# Editing a minibinder against a polymerase beta nucleotidyltransferase domain

The starting design was a 70-residue minibinder that laid its first and fourth helices against a polymerase beta nucleotidyltransferase domain-containing protein from Eubacteriales. All structures and outcomes here were computed, and none has experimental backing.

Target sequence: MAMFKYKKVDHDVLSNIPGLIEKLSSDSEIAAIYLFGSYAEGKQNINSDIDLAILLVMEFPADRYLEKKLDLLALAVSELKTDEVDLVILNQAPVTLTYQVFCKGKLLWGKKEQKGWRVSFQASAYDRYFDFKPVEKIFHEGMIRRIREGRFGG

Starting binder sequence: MIEIYKKKFIKLFIVWFEIKEDTKELNLEELQEIIKKGNKKEIEKLFNKYLIKRGSKNFQKYFKEIIEKL

Structure prediction before any mutation:
Amino acid sequence: MAMFKYKKVDHDVLSNIPGLIEKLSSDSEIAAIYLFGSYAEGKQNINSDIDLAILLVMEFPADRYLEKKLDLLALAVSELKTDEVDLVILNQAPVTLTYQVFCKGKLLWGKKEQKGWRVSFQASAYDRYFDFKPVEKIFHEGMIRRIREGRFGG
Amino acid sequence: MIEIYKKKFIKLFIVWFEIKEDTKELNLEELQEIIKKGNKKEIEKLFNKYLIKRGSKNFQKYFKEIIEKL
Repeated sequence: MAMFKYKKVDHDVLSNIPGLIEKLSSDSEIAAIYLFGSYAEGKQNINSDIDLAILLVMEFPADRYLEKKLDLLALAVSELKTDEVDLVILNQAPVTLTYQVFCKGKLLWGKKEQKGWRVSFQASAYDRYFDFKPVEKIFHEGMIRRIREGRFGG
Repeated sequence: MIEIYKKKFIKLFIVWFEIKEDTKELNLEELQEIIKKGNKKEIEKLFNKYLIKRGSKNFQKYFKEIIEKL
């Protein structure tokens, strides 16, 4: 039986994620934290990068994005004990990557008072992605309306 | 601005140095001092000499991003 490939090495990285989330959640400038890529899709192996996406608060200064990303990366590497980390700031991410994070990723943590911003950002990301696809845009607008009504209505 | 990115380089370098097994023969304090006192080209030489062989491709990319700000 060749099952030993699912050993603790991958689980050691995953087991450190809660500690990382605890530290990131104390940061007043972070609105939400997502896992994406192979780890979020359950396709990770021992050599996979851990892919993290961070949504910062709405009025984060544009000239501080790189500085902030590097601070968050250093913390992630330290807490996860690996340099196989890819960290993306969603506020400035390309539209296709942002769409991937929302469609195939997993919300690890969201700051309660930032939920309105997070939902608004996600809706805007879908609008931007479908701008040049009229048929899919009509379907998308119906989907976004259901998300907003379902989530805000309770 | 340049001093902020030097601090980010040093911070990231220290964290990376602690997690990598193949850095034990290197002198952290000496390399730190080169970064603190160095200009962009000197830090780029340090990156090319010591970091490009030892870090992950993603992590090397982040060091390069910092160097571009110096």

In the model, the binder covered a target helix running from L66 to S78, the loop from K81 to E84, the strand from V85 to L87, and nearby D49. This surface mixed hydrophobic side chains with many acidic ones. Each variant was built on the best design so far, called the working design, and its edits were discarded unless it improved on that design.

## L to P at position 12, W to L at position 16

In the binder's first helix, L12 rested on target L73 and A74, and W16 hydrogen-bonded to target D83. This variant was predicted to bind far less tightly than the working design. No reliable bound arrangement emerged. Proline disrupts helices and leucine lacks tryptophan's hydrogen-bond donor, so either edit could have been responsible.

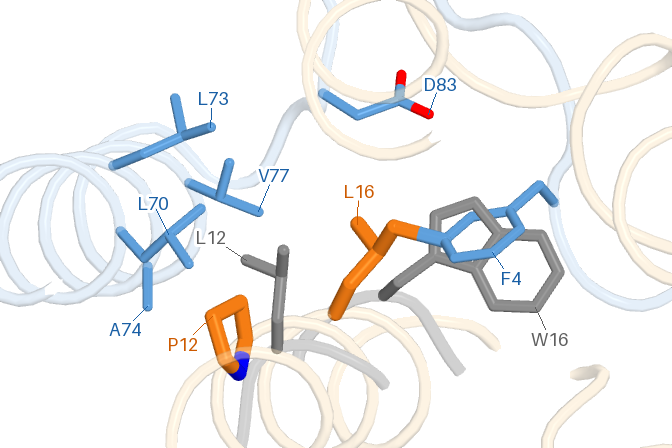
L to P at position 12 and W to L at position 16 near target L73, A74 and D83, with old side chains gray, new ones orange and target residues blue. Here and below, any dashes link polar atoms that lie close in one sampled model; the text counts only contacts that most of the models share.

## N to I at position 58, Y to M at position 62

Binder N58 hydrogen-bonded to target D49. Binder Y62 lay against target K69 and L73 and hydrogen-bonded to D86 and the L87 backbone. The pair amounted to a large downgrade in predicted binding. The binder could not be placed with confidence, perhaps because neither new side chain could donate a hydrogen bond to this acidic patch.

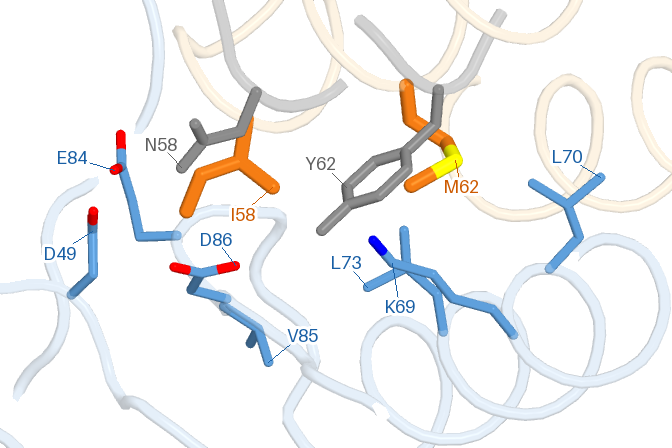
N to I at position 58 and Y to M at position 62 near target D49, L73 and D86.

## S to F at position 56, E to D at position 65

Binder S56, in a loop, hydrogen-bonded with target D83, while binder E65 touched target L66 and formed a salt bridge with target K69. These edits hurt predicted binding badly. The model found no convincing complex. Phenylalanine may have crowded the loop, or the shorter aspartate, a poorer helix former, may have unsettled the fourth helix.

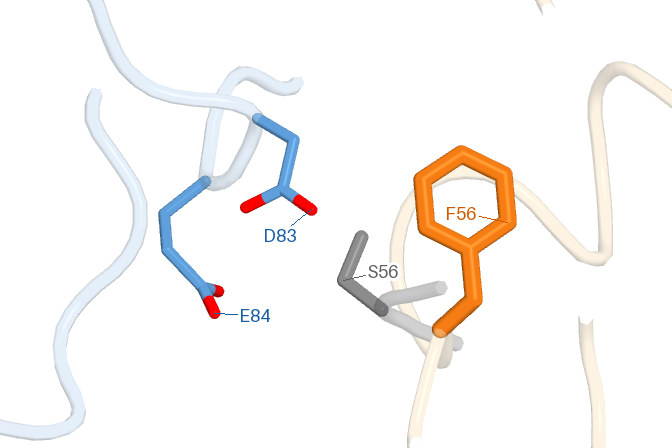
S to F at position 56 beside target D83 and E84.

## I to H at position 4, S to H at position 56

Binder I4 leaned on target E67, and binder S56 sat against target D83. As modeled, the two histidines appeared to impair binding. H4 still touched E67. H56 kept a backbone hydrogen bond to D83 and reached target D49 and E84, but lost the bond to D83's own backbone, which the new contacts may not have repaid.

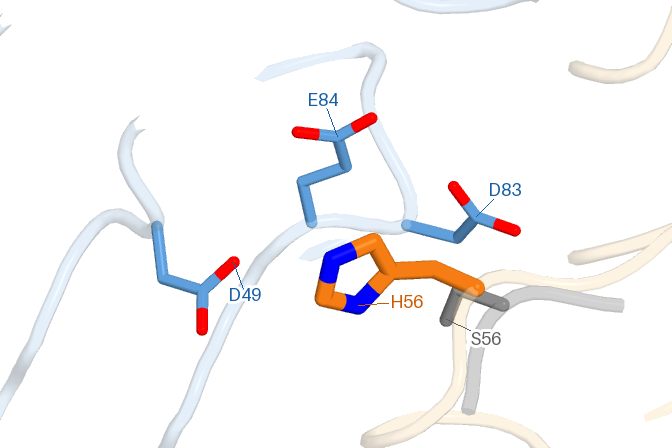
S to H at position 56 near target D49, D83 and E84.

## K to R at position 8, I to V at position 66

Binder K8 formed salt bridges with target E67 and D71, and binder I66 rested on target L70. The binder bearing these edits was predicted to engage the target much more weakly. Its placement was uncertain, leaving no contacts to explain the loss. Even edits that preserve charge or hydrophobicity change shape, which may have mattered here.

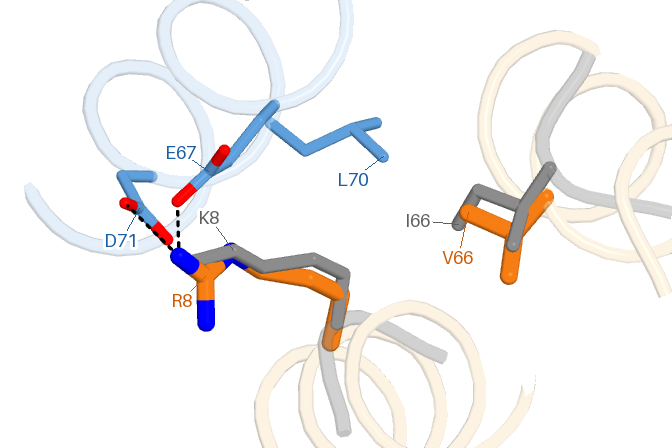
K to R at position 8 and I to V at position 66 near target E67, L70 and D71.

## N to T at position 58, Y to H at position 62

Binder N58 bonded to target D49, and binder Y62 stretched from target K69 and L73 to D86 and L87. This variant was predicted to bind more tightly and became the working design.

T58 kept the D49 hydrogen bond and packed against D49 and D86. H62 stayed on L73 but now bonded to the backbone of target V85. Binder S56 gained a further hydrogen bond to target D83, while binder F59 left L73. A smaller polar ring may have let the helix settle better beside the strand.

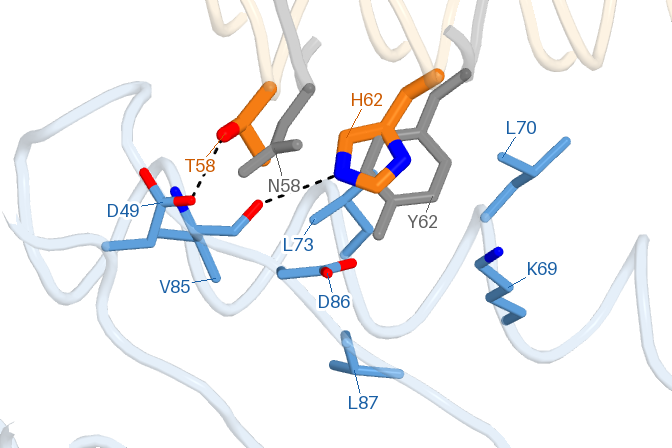
N to T at position 58 and Y to H at position 62 near target D49, L73, V85 and D86.

## M to S at position 1, T to N at position 58

Binder M1 had no lasting contact with the target, and binder T58 touched target D49 and D86. The edits were about neutral for predicted binding and were not kept. S1 stayed clear of the target, and N58 still bonded to D49. Since restoring asparagine cost little, H62 probably supplied most of the preceding gain.

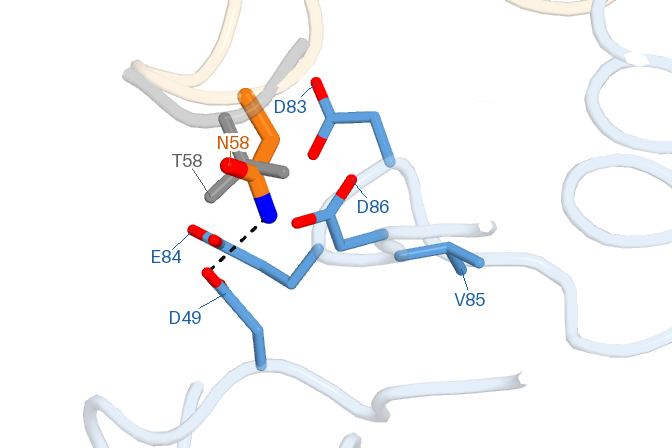
T to N at position 58 near target D49 and D86.

## I to V at position 19, I to R at position 66

Binder I19 lay against target K81, T82 and D83, and binder I66 covered target L70. Together the edits hurt predicted binding severely. No dependable complex resulted. Valine removed just one carbon, whereas arginine brought a long, charged side chain to a hydrophobic contact, making it the likelier cause.

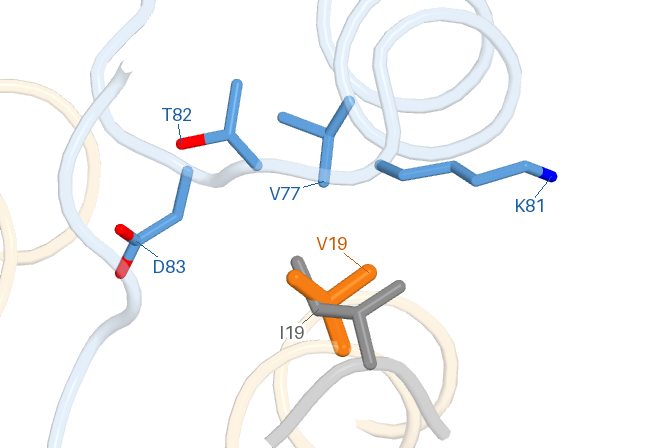
I to V at position 19 near target V77, K81, T82 and D83.

## Y to F at position 5, K to N at position 11

Binder Y5 packed against target L66, while binder K11 paired with target D71 and touched A74. In the model, the edits appeared to weaken binding. F5 only grazed target L70, and N11 only brushed A74. Short, neutral asparagine could not replace the salt bridge, though the missing tyrosine hydroxyl may also have counted.

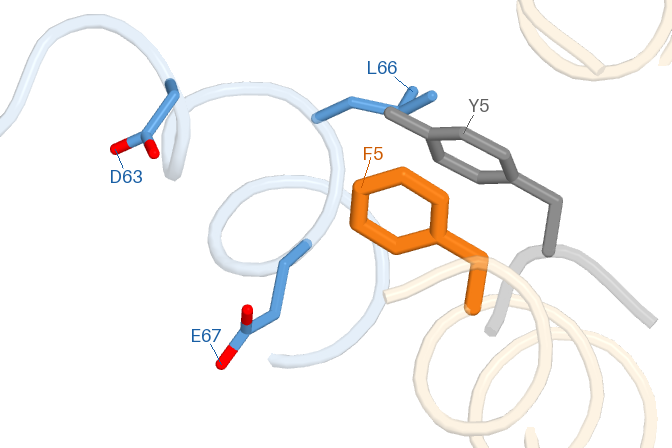
Y to F at position 5 near target D63, L66 and E67.

## S to K at position 56, K to L at position 69

Binder S56 hydrogen-bonded with the side chain and backbone of target D83, and binder K69 touched target L66. The resulting binder was expected to hold the target less tightly. L69 kept its contact. K56 traded the D83 bonds for a salt bridge with target E84, and binder H62 lost target V85. The added charge seemingly could not replace serine's close fit.

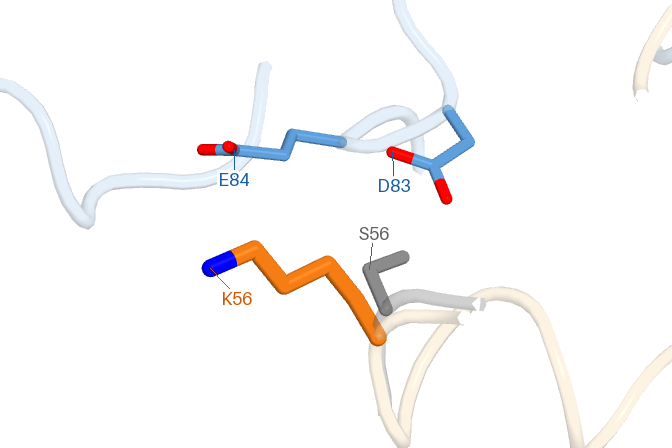
S to K at position 56 beside target D83 and E84.

## I to T at position 2, V to P at position 15

Binder I2 made no steady target contact, while binder V15 sat on target V77 and S78. Predicted binding fell far below that of the working design. T2 remained out of contact, and P15 touched target A74 and S78 but not V77. Binder K11 and S56 also lost contacts, suggesting that proline distorted the helix and shifted the binder.

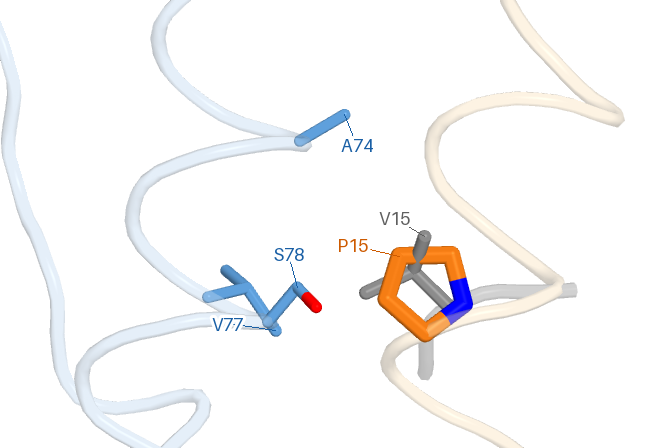
V to P at position 15 near target A74, V77 and S78.

## I to A at position 19, T to N at position 58

Binder I19 spanned target K81 to D83, and binder T58 bonded to target D49. The combination was a steep downgrade in modeled binding. N58 kept its bond, but A19 reached only T82, and binder S56 and H62 lost hydrogen bonds. Asparagine had been tolerated earlier, so alanine was probably too small to support the target loop.

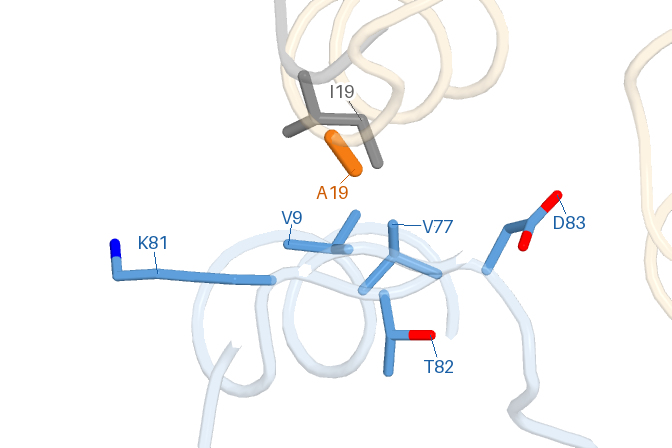
I to A at position 19 near target K81, T82 and D83.

## L to V at position 12, E to D at position 65

Binder L12 covered target L73 and A74, and binder E65 paired with target K69. Shortening both did great harm to predicted binding. The model could not settle on a bound position. Each replacement has less reach and suits a helix less well, so the blame could not be divided.

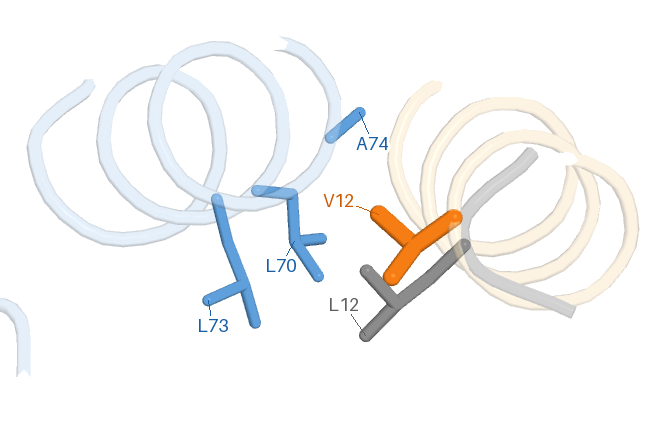
L to V at position 12 near target L70, L73 and A74.

## S to F at position 56, E to D at position 65

This pair returned on the design carrying T58 and H62, where binder S56 still held target D83 and binder E65 met target K69. It again appeared to impair modeled binding severely. No credible complex formed, so the changes at 58 and 62 had apparently not made the pair any easier to accommodate.

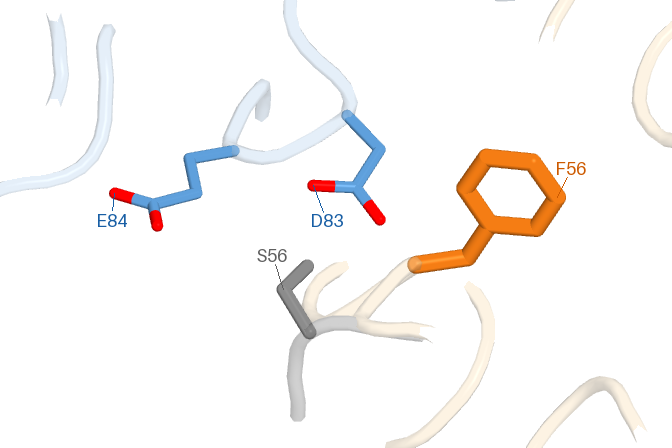
S to F at position 56 near target D83 and E84, with the variant laid onto the earlier design's pose.

## K to H at position 8, S to I at position 56

Binder K8 lay along target E67 and L70 and paired with D71, while binder S56 bonded to target D83. With these edits, the binder was predicted to engage the target far less tightly. Its position could not be established. Histidine is shorter than lysine and mostly uncharged, and isoleucine lacks serine's hydroxyl, so both polar anchors may have suffered.

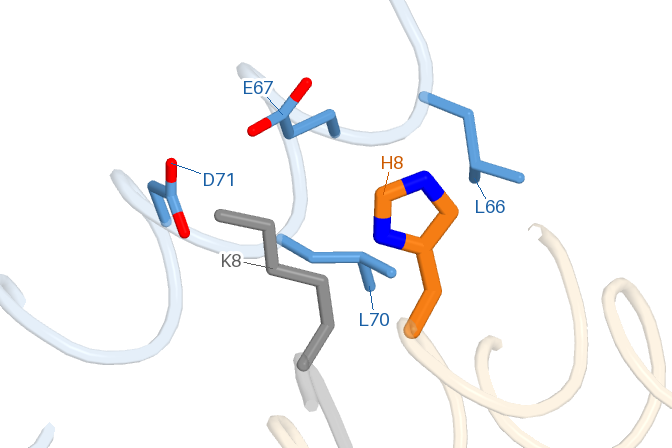
K to H at position 8 near target E67, L70 and D71.

## L to M at position 12, V to I at position 15

Binder L12 contacted target L73 and A74, and binder V15 contacted target V77 and S78. This variant was predicted to bind less tightly than the working design. M12 kept leucine's partners and I15 added A74, but binder K11 lost both A74 and its salt bridge to target D71. The longer side chains may have displaced that lysine.

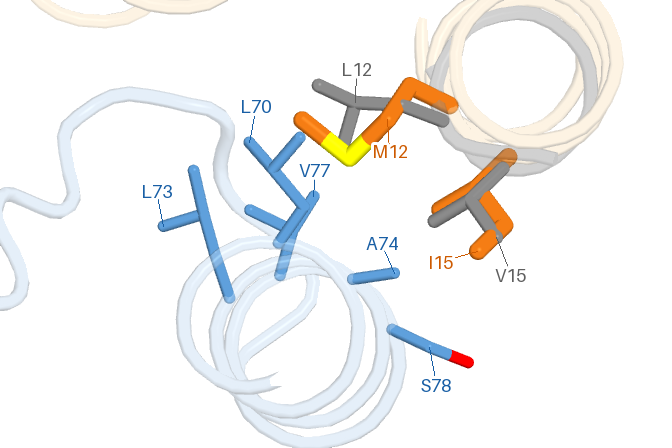
L to M at position 12 and V to I at position 15 near target L73, A74, V77 and S78.

## E to F at position 65, K to I at position 69

Binder E65 and binder K69 both touched target L66, and E65 also paired with target K69. The swap was a downgrade in predicted binding. F65 stayed on L66 without the salt bridge, and I69 scarcely reached it. Added hydrophobicity apparently did not make up for the lost charge pair.

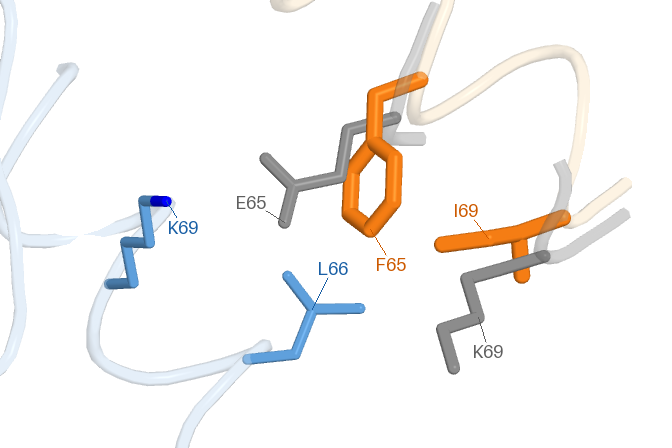
E to F at position 65 and K to I at position 69 near target L66 and K69.

## I to V at position 19, F to I at position 59

Binder I19 lay on target K81, T82 and D83, and binder F59 touched target V77 and D83. These edits helped predicted binding greatly, and both entered the working design.

V19 packed on V77, K81 and T82, while I59 touched only D83. Binder Y5 gained target L70, binder K20 packed against D83, and binder H62 bonded to target D86. Trimming both side chains may have let the helices seat more closely, though neither edit was tested alone. The result also pointed to arginine as the problem when V19 appeared earlier.

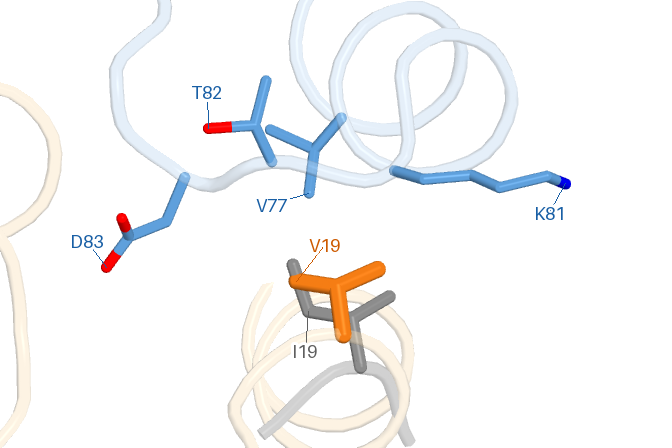
I to V at position 19 near target V77, K81, T82 and D83.

## Y to F at position 5, K to L at position 64

Binder Y5 now touched target L66, E67 and L70, while binder K64 had no persistent target contact. As modeled, the edits appeared to impair binding greatly. F5 lost E67, and L64 stayed off the target. Binder I59 and H62 gained contacts, but binder K11 lost target D71 and A74. Both variants with F5 fared worse, hinting that the hydroxyl mattered, although each carried another edit.

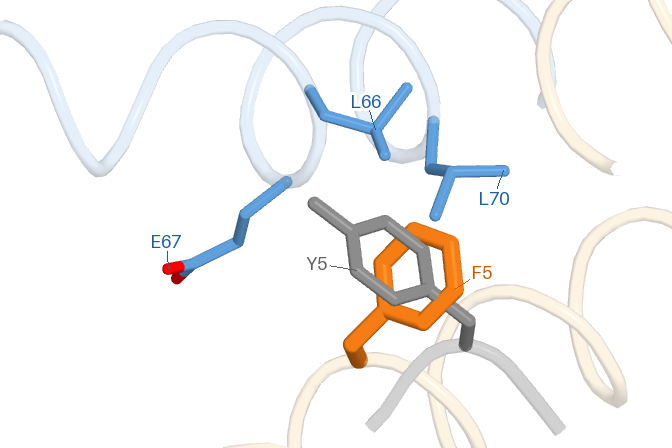
Y to F at position 5 near target L66, E67 and L70.

## The final design

The best design carried four edits: I to V at position 19, N to T at position 58, F to I at position 59 and Y to H at position 62. It was predicted to bind far better than the start, with a confidently modeled interface.

Final binder sequence: MIEIYKKKFIKLFIVWFEVKEDTKELNLEELQEIIKKGNKKEIEKLFNKYLIKRGSKTIQKHFKEIIEKL

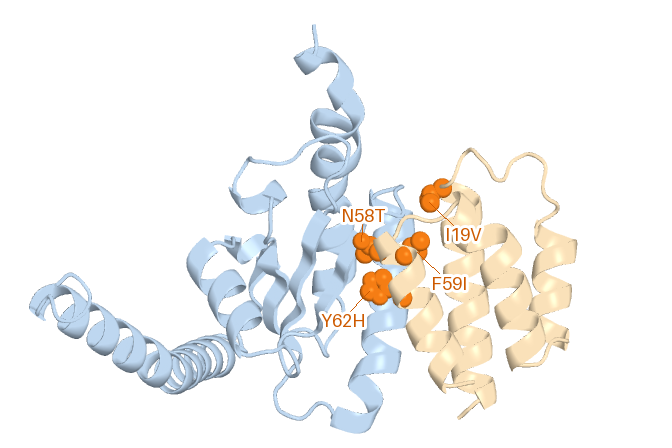
The whole final complex, with the target pale blue, the binder pale orange and side chains that differ from the start as orange spheres.

## What this target wants from a binder

Along the target helix, the predictions favored closely sized hydrophobic side chains: binder L12 on target L73 and A74, V15 on A74, V77 and S78, and I66 on L70. They also favored tyrosine at binder position 5 and retaining the charge pairs, with binder K8 and K11 meeting target D71 and binder E65 meeting target K69.

Around the target loop and strand, they favored compact residues and hydrogen-bond donors. Binder W16, K20 and the small S56 surrounded target D83, with V19 and I59 packing alongside. Threonine or asparagine at binder position 58 served target D49, while binder K61 and H62 met target D86.

The predictions disfavored variants with proline in the first helix, larger residues at 56, alanine at 19, aspartate at 65, arginine at 66, or hydrophobic replacements for the polar pair at 58 and 62. Because edits came in pairs, these remain inferences, but fit and preserved polar contacts generally did better than added bulk.